# Fitting a nanobody to a helix and strands of HPr

The chemical problem at this site was to cover oily side chains while accommodating the polar groups among them. The target, an HPr family phosphocarrier protein from Brevibacillus, presented leucine and phenylalanine along a short helix, with arginines nearby and strands of mixed character alongside. All structures and outcomes here came from a structural model, so they are plausible predictions that no experiment has checked.

Target sequence: MRMKKRLSITLRRALEPERMRNIVAKANQFDSYILIEHQNVQINAKSRLSTFGFFGAKQGETIVISAAGADAEEALEDLRSFLASE

Starting nanobody: QVQLVESGGGPVEAGGSLRLSCAASGRTSGIYTMAWFRQAPGKEREFLSVLLWKYGEASIADSVKGRFTMSRDPAKITVYLQMNGLKPEDTAVYYCAALKRGFADADQLRRNVDDWGQGTQVTVSS

Backbone model:
């Protein structure tokens, strides 16, 4: 069964390289295809290379995370929790 | 425009090591990433590594992961490619690249390069 979910997050802190590494690691724990979008740039959240082209998302800015797959809702909730706790 | 000058190439025996340098000058403000590519005869330029200039963090292509590392010296506005365990298959012209724009993947990274160096030859003998 294929499920697609989307989530808007307003960042409490900038997405600096360390935070992006952690996002990539968490995204890779799930089977779903996960995308992160900011200011018309959309990347695969599981690809470290793609995250190098996606930087500069600042405190107070909004990103959109989407996931497609059987564990999409779990993946989005885990990523939301991670971004909220920091 | 950014001027990029590679150095450190040359002949080397299989199993050996080389460190390439790429010094940047000119309009270097606004550089977001620096990258290394290589081009073997008759082949397209192959992505090797990219570094976030502001932070110094690098990502290495799977084909050379564990053998190559990328680093920078911000005081000299220079990036390095440390190459260990060299093989004849690593023979190529190595290019430094500077980008002031983002990218979604390695192919777009290559297409979005703002400035290329002239290249430095690495020749690995068996």
């Amino acid at each position: 069964m294929r499920m697609k979910k989307r989530l808007s997050i307003t960042l409490r802190r900038a997405l600096e390289p360390e935070r992006m590494r952690n996002i990539v690691a968490k995204a890779n724990q799930f089977d779903s295809y996960i995308l992160i979008e900011h200011q018309n740039v959309q990347i695969n959240a599981k690809s470290r290379l793609s995250t190098f082209g996606f930087f500069g998302a600042k405190q107070g800015e909004t990103i959109v995370i989407s996931a497609a797959g059987a564990d999409a809702e779990e993946a989005l909730e885990d990523l939301r929790s991670f971004l909220a706790s920091e | 425009q950014v001027q990029l000058v590679e150095s450190g190439g040359g002949p080397v025996e299989a199993g050996g090591s080389l460190r390439l340098s790429c010094a940047a000058s000119g309009r270097t403000s606004g550089i977001y990433t620096m990258a290394w590519f290589r081009q073997a005869p008759g082949k397209e330029r192959e992505f090797l590594s990219v570094l976030l200039w502001k932070y110094g963090e690098a990502s290495i292509a799977d084909s050379v992961k564990g053998r190559f590392t990328m680093s920078r010296d911000p005081a000299k506005i220079t990036v390095y490619l440390q190459m260990n365990g060299l093989k004849p298959e690593d023979t190529a012209v190595y290019y430094c690249a500077a980008l002031k724009r983002g990218f979604a993947d390695a192919d777009q990274l290559r297409r979005n390069v703002d400035d290329w160096g002239q290249g430095t030859q690495v020749t690995v003998s068996s």

Residues are numbered sequentially along each chain, without an antibody numbering scheme. In the starting complex, binder F47, V50, L52, S59 and F103 gathered around target L49 and F52, while binder E57 formed salt bridges with target R21 and R48. Each mutant was built on the best design so far, called the incumbent, and compared with it.

## CDR1 and CDR3 beside the strands

The first mutant combined T33V in CDR1 with A104F in CDR3, and it was predicted to bind far better. Binder position 33 only grazed target F52, as either threonine or valine. A104 had offered just a backbone hydrogen bond to target S50. F104 kept that bond and laid its ring against target L35, Q42, I43 and N44, although binder L52 lost contact with target F55. Covering the strands was the likelier source of the gain, but this pair alone could not separate the edits. Both entered the incumbent.

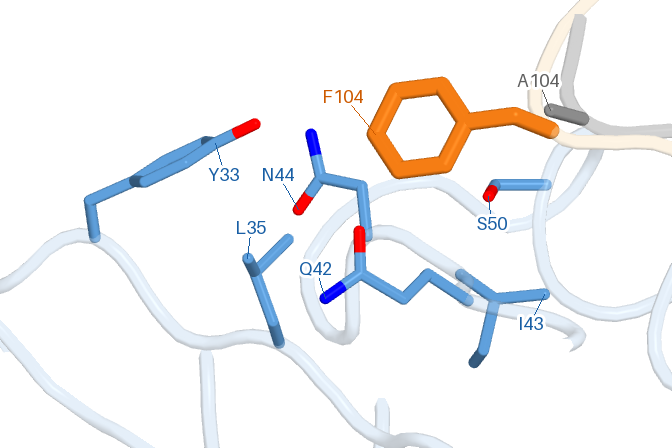
A104F near target Y33, L35, Q42, I43, N44 and S50, with the old side chain in gray, the new one in orange and target residues in blue. In every panel, a dashed line is a polar contact in that particular model; the discussion ignores those that don't recur across predictions.

For G102R in CDR3, the predicted effect was strongly negative. The glycine had sat lightly against target V41, G53 and F55. Arginine reached target F54, but binder F104 came away from target L35, Q42 and N44. A long side chain here probably disturbed the loop that positioned the ring, and the incumbent kept its glycine.

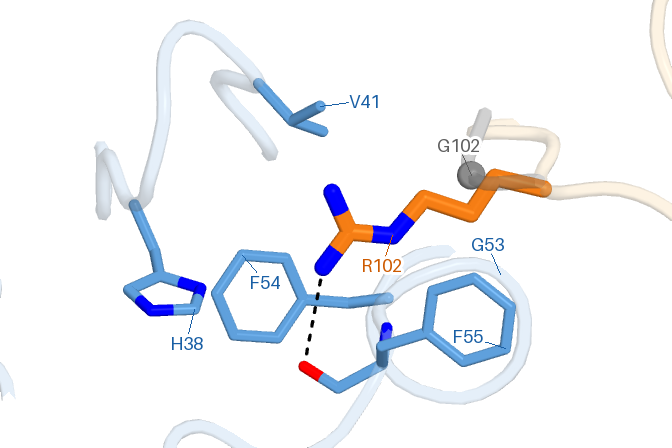
G102R with target H38, V41, G53, F54 and F55.

Restoring alanine with F104A was predicted to be very harmful. The backbone bond to target S50 survived, but the packing on the strands vanished, and new contacts from binder Y32 and L52 to target F55 did not compensate. Because V33 was still present, this mutant isolated the value of the phenylalanine, which stayed.

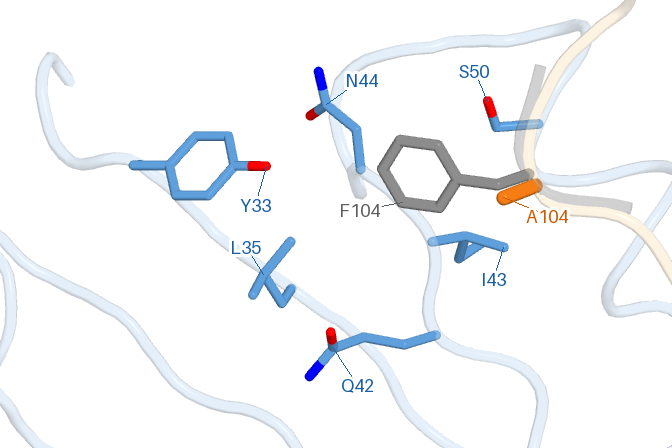
F104A with target Y33, L35, Q42, I43, N44 and S50.

A mutant carrying Y32L in CDR1 and F104L in CDR3 was predicted to bind much worse. In the incumbent, binder Y32 lay along target F52 through F55 and hydrogen-bonded to the backbone of F52 and F54, whereas L32 touched only F55. Binder L104 held target Q42, I43 and the S50 bond but missed L35 and N44. Either loss could have mattered, and neither edit was carried forward.

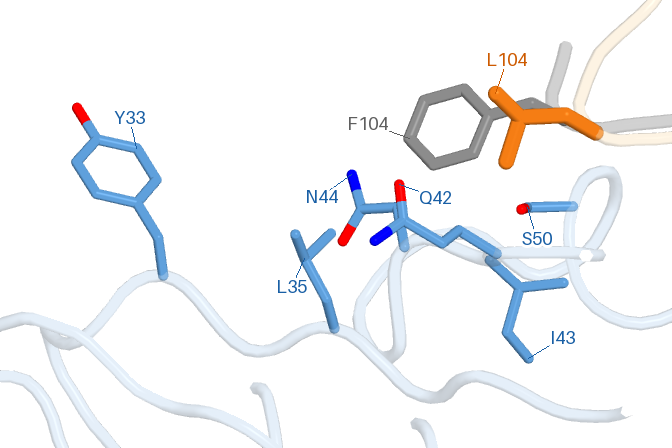
F104L with target Y33, L35, Q42, I43, N44 and S50.

## CDR3 on the helix

F103L had a large negative predicted effect. Binder F103 had rested on target L49, F52 and G53, with a hydrogen bond between its backbone and that of G53. With leucine, the model could not place the binder reliably, so there were no new contacts to interpret. Hydrophobic character alone appeared insufficient, and F103 remained.

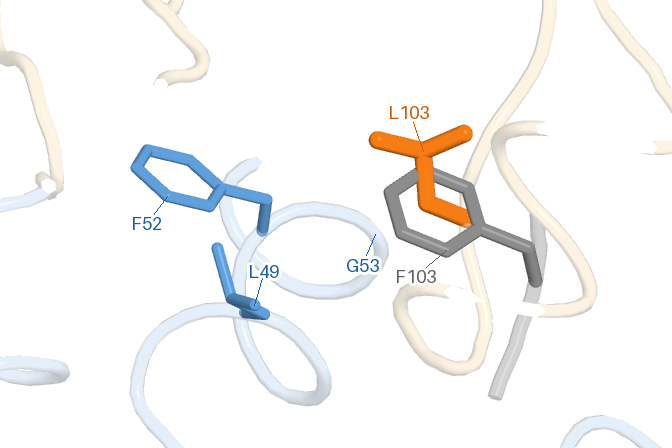
F103L with target L49, F52 and G53.

The isoleucine version, F103I, was also predicted to bind far worse than the incumbent and was dropped. Again no trustworthy pose replaced the contacts with target L49, F52 and G53. Glycine leaves a shallow place on a helix surface, and a flat ring plausibly filled the one at target G53 better than either branched side chain.

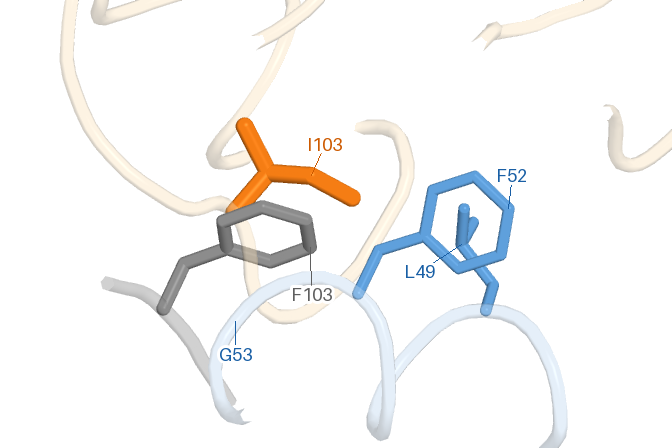
F103I with target L49, F52 and G53.

## The CDR1 and CDR2 flanks

Y32L on its own was predicted to be helpful, and this mutant became the incumbent. Leucine gave up the tyrosine's hydrogen bonds and broad contact with target F52 through F55, settling against G53, while binder E57 gained contact with target P17. These changes did not readily explain the improvement. The result did suggest that F104L had been the costly edit in the earlier pair.

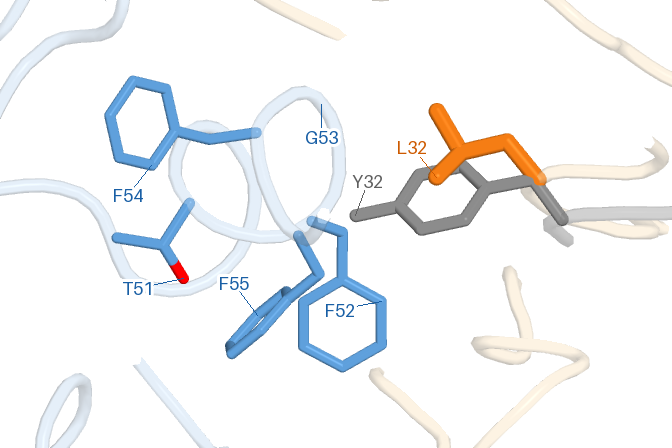
Y32L with target T51, F52, G53, F54 and F55.

In CDR2, E57V was predicted to be harmless, with no clear gain. Valine still touched target P17 and F52, but lost the glutamate's packing on R48 and its salt bridges to R21 and R48. Exposed charge pairs often contribute little because water solvates the separated charges well, which may have applied here. The incumbent retained E57.

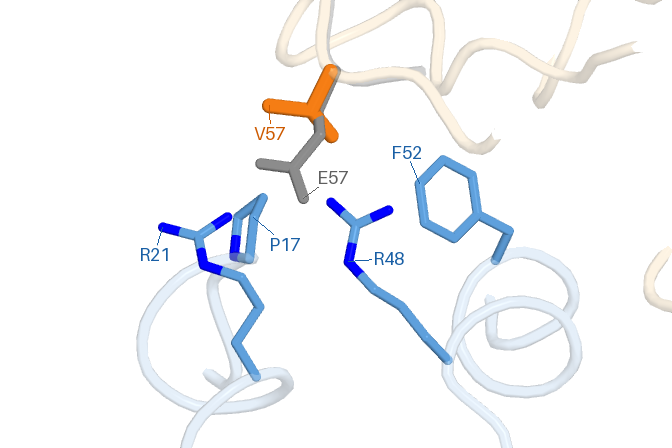
E57V with target P17, R21, R48 and F52.

## CDR3 and CDR2 around target F52 and G53

Pairing G102T with F104I in CDR3 was predicted to be very harmful. Threonine pressed on target G53 and F55, where glycine had only brushed V41 and G53, and binder L32 lost its contact with G53. I104 kept the backbone bond to target S50 but none of the strand packing. Both positions had been sensitive before, so the loss could not be assigned to one edit. The pair was discarded.

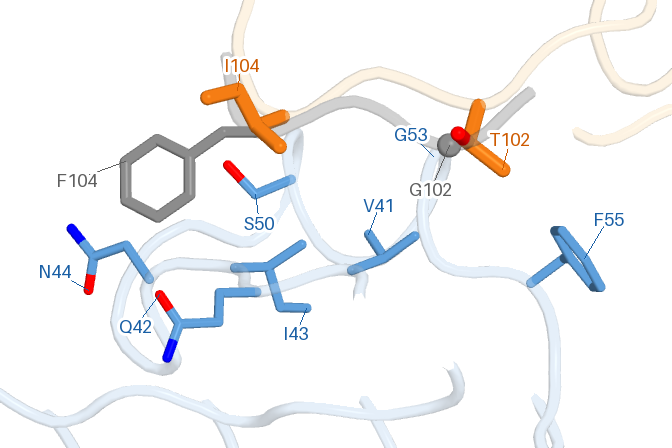
F104I and G102T with target V41, Q42, I43, N44, S50, G53 and F55.

With S59F in CDR2, the nanobody was predicted to bind better. Serine had touched only target F52, while phenylalanine spanned R48, L49 and F52. The ring probably helped by covering more of the helix's oily face, since even arginine offers a hydrocarbon stem to lean on. Binder E57 lost contact with target P17, and F59 joined the incumbent.

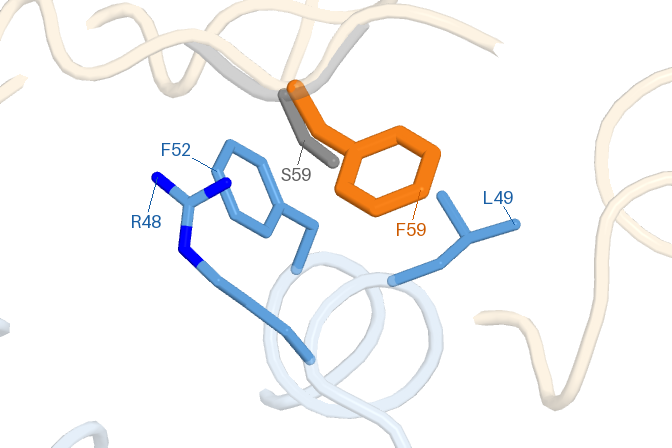
S59F with target R48, L49 and F52.

The predicted effect of F103P in CDR3 was sharply negative. Proline merely grazed target G53, losing the packing on L49 and F52 as well as the backbone hydrogen bond. It has no amide hydrogen to donate and restricts loop shape, so the damage may have gone beyond removing the aromatic ring. Binder L32 also left target G53 and F55, and binder F104 left target L35. The incumbent stood.

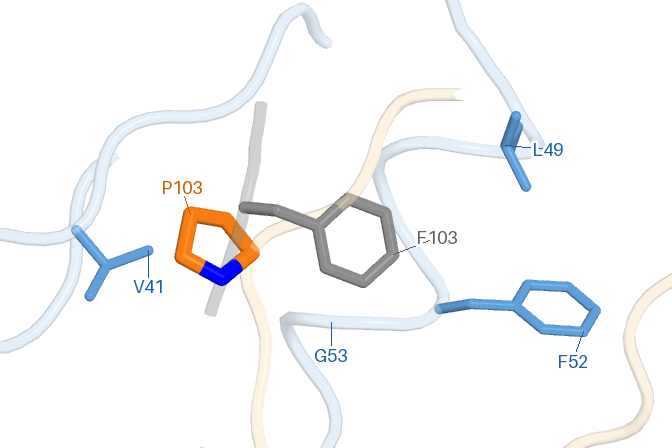
F103P with target V41, L49, F52 and G53.

L51I in CDR2 made essentially no predicted difference and was not adopted. Both isomers made only glancing contact with target F52, so rearranging the branch presumably changed little that the target could sense.

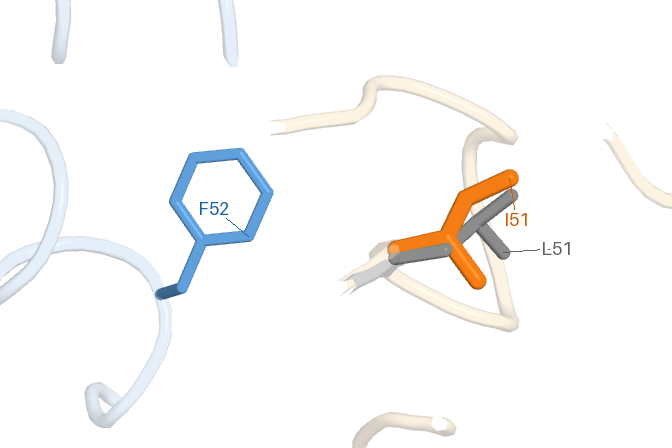
L51I with target F52.

## Loop residues bordering the contact surface

The CDR3 edit K100Y was predicted to be harmless but no improvement, so lysine stayed. K100 had skimmed target F55, and tyrosine found no lasting contact. An added ring seemed to offer nothing where it had no surface to cover.

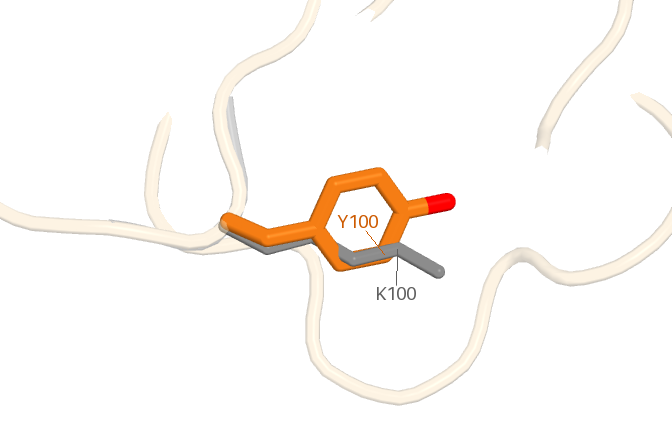
K100Y, with no target residue close enough to be drawn.

The mutant with G102I in CDR3 was predicted to bind much worse and was set aside. Isoleucine packed against target F52 and G53, in place of glycine's light touch on V41, G53 and F55. However, binder F104 lost target L35 and N44, and binder L32 lost target F55. Every mutant with a side chain at 102 had lost strand contacts at 104, suggesting that the loop needed glycine's small size or backbone freedom.

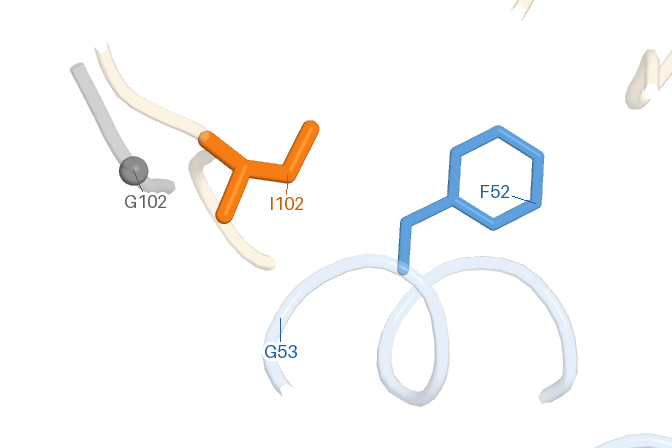
G102I with target F52 and G53, the old binder laid onto the new pose.

Together, L52G and A58G in CDR2 had a negative predicted effect. Binder L52 had packed on target F52, which G52 hardly reached, while position 58 kept its backbone hydrogen bond to target R48. New contacts from binder V33 to target F52 and from binder E57 to target P17 did not make up the difference. Lost packing was a plausible cause, but two glycines could also have loosened the loop. Neither edit was kept.

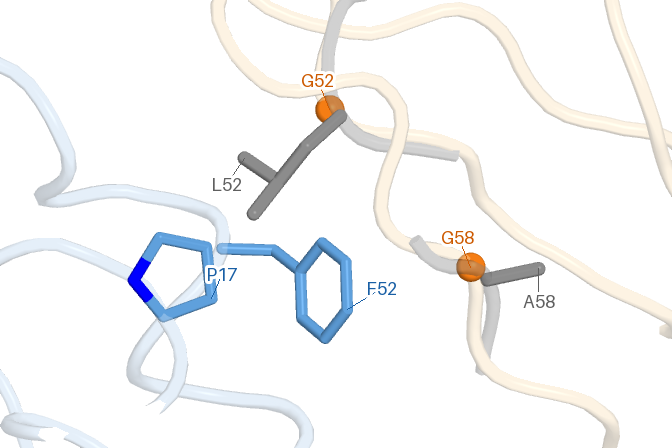
A58G and L52G with target P17 and F52.

Reversing a CDR3 charge with R101D was predicted to be highly harmful, and the incumbent was unchanged. Arginine had only brushed target F55 and aspartate made no steady contact, yet the whole pose shifted. Binder F103 moved from target L49 and F52 to H38 and V41, and binder L32 lost target G53. The direct contacts of position 101 did not explain this, though arginine may have supported the loop's shape or the charge balance.

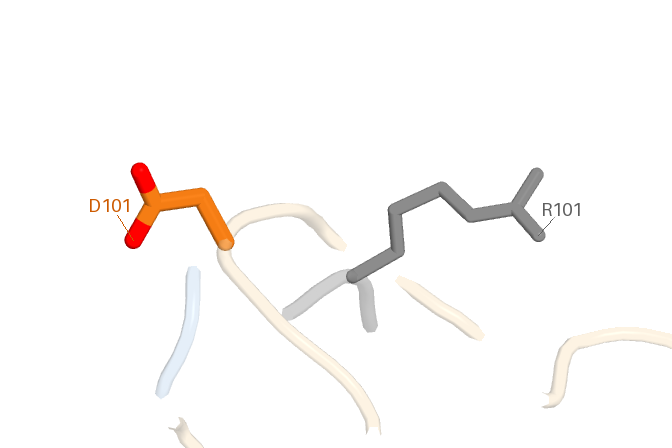
R101D with the old binder laid onto the new pose and no target residue close enough to be drawn.

## The whole interface

The best design carried Y32L, T33V, S59F and A104F. It was predicted to bind far better than the starting nanobody, with a confidently modelled interface.

Final nanobody: QVQLVESGGGPVEAGGSLRLSCAASGRTSGILVMAWFRQAPGKEREFLSVLLWKYGEAFIADSVKGRFTMSRDPAKITVYLQMNGLKPEDTAVYYCAALKRGFFDADQLRRNVDDWGQGTQVTVSS

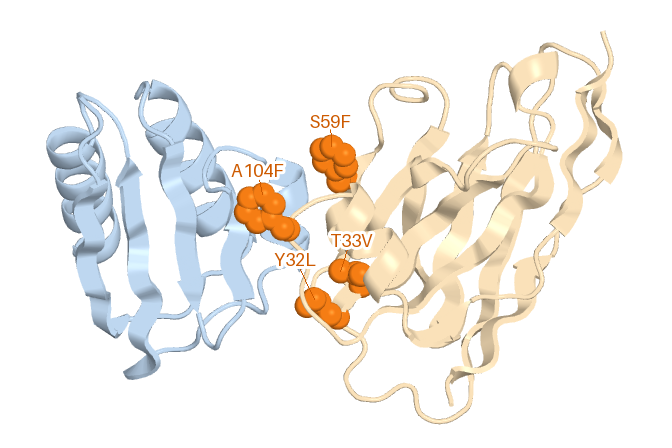
The whole final complex, with the target in pale blue, the binder in pale orange and side chains that differ from the start as orange spheres.

The predictions favored aromatic rings at three binder positions. F103 covered target L49, F52 and G53, F104 covered the strands at L35, Q42, I43 and N44, and F59 covered the helix at R48, L49 and F52. Binder F47, V50 and L52 completed the hydrophobic surround, and backbone hydrogen bonds joined binder 58, 103 and 104 to target R48, G53 and S50, respectively. Leucine was preferred to tyrosine at binder 32, while the separate value of V33 remained unknown. Binder 51, 57 and 100 tolerated the edits tried, even when that removed the salt bridges at 57.

The predictions argued against smaller or aliphatic replacements at binder 103 and 104, added bulk at G102, aspartate at 101, and paired glycines at 52 and 58. Overall, they favored broad, flat side chains on the target's helix and strands, with the neighboring CDR3 residues left as R101 and G102.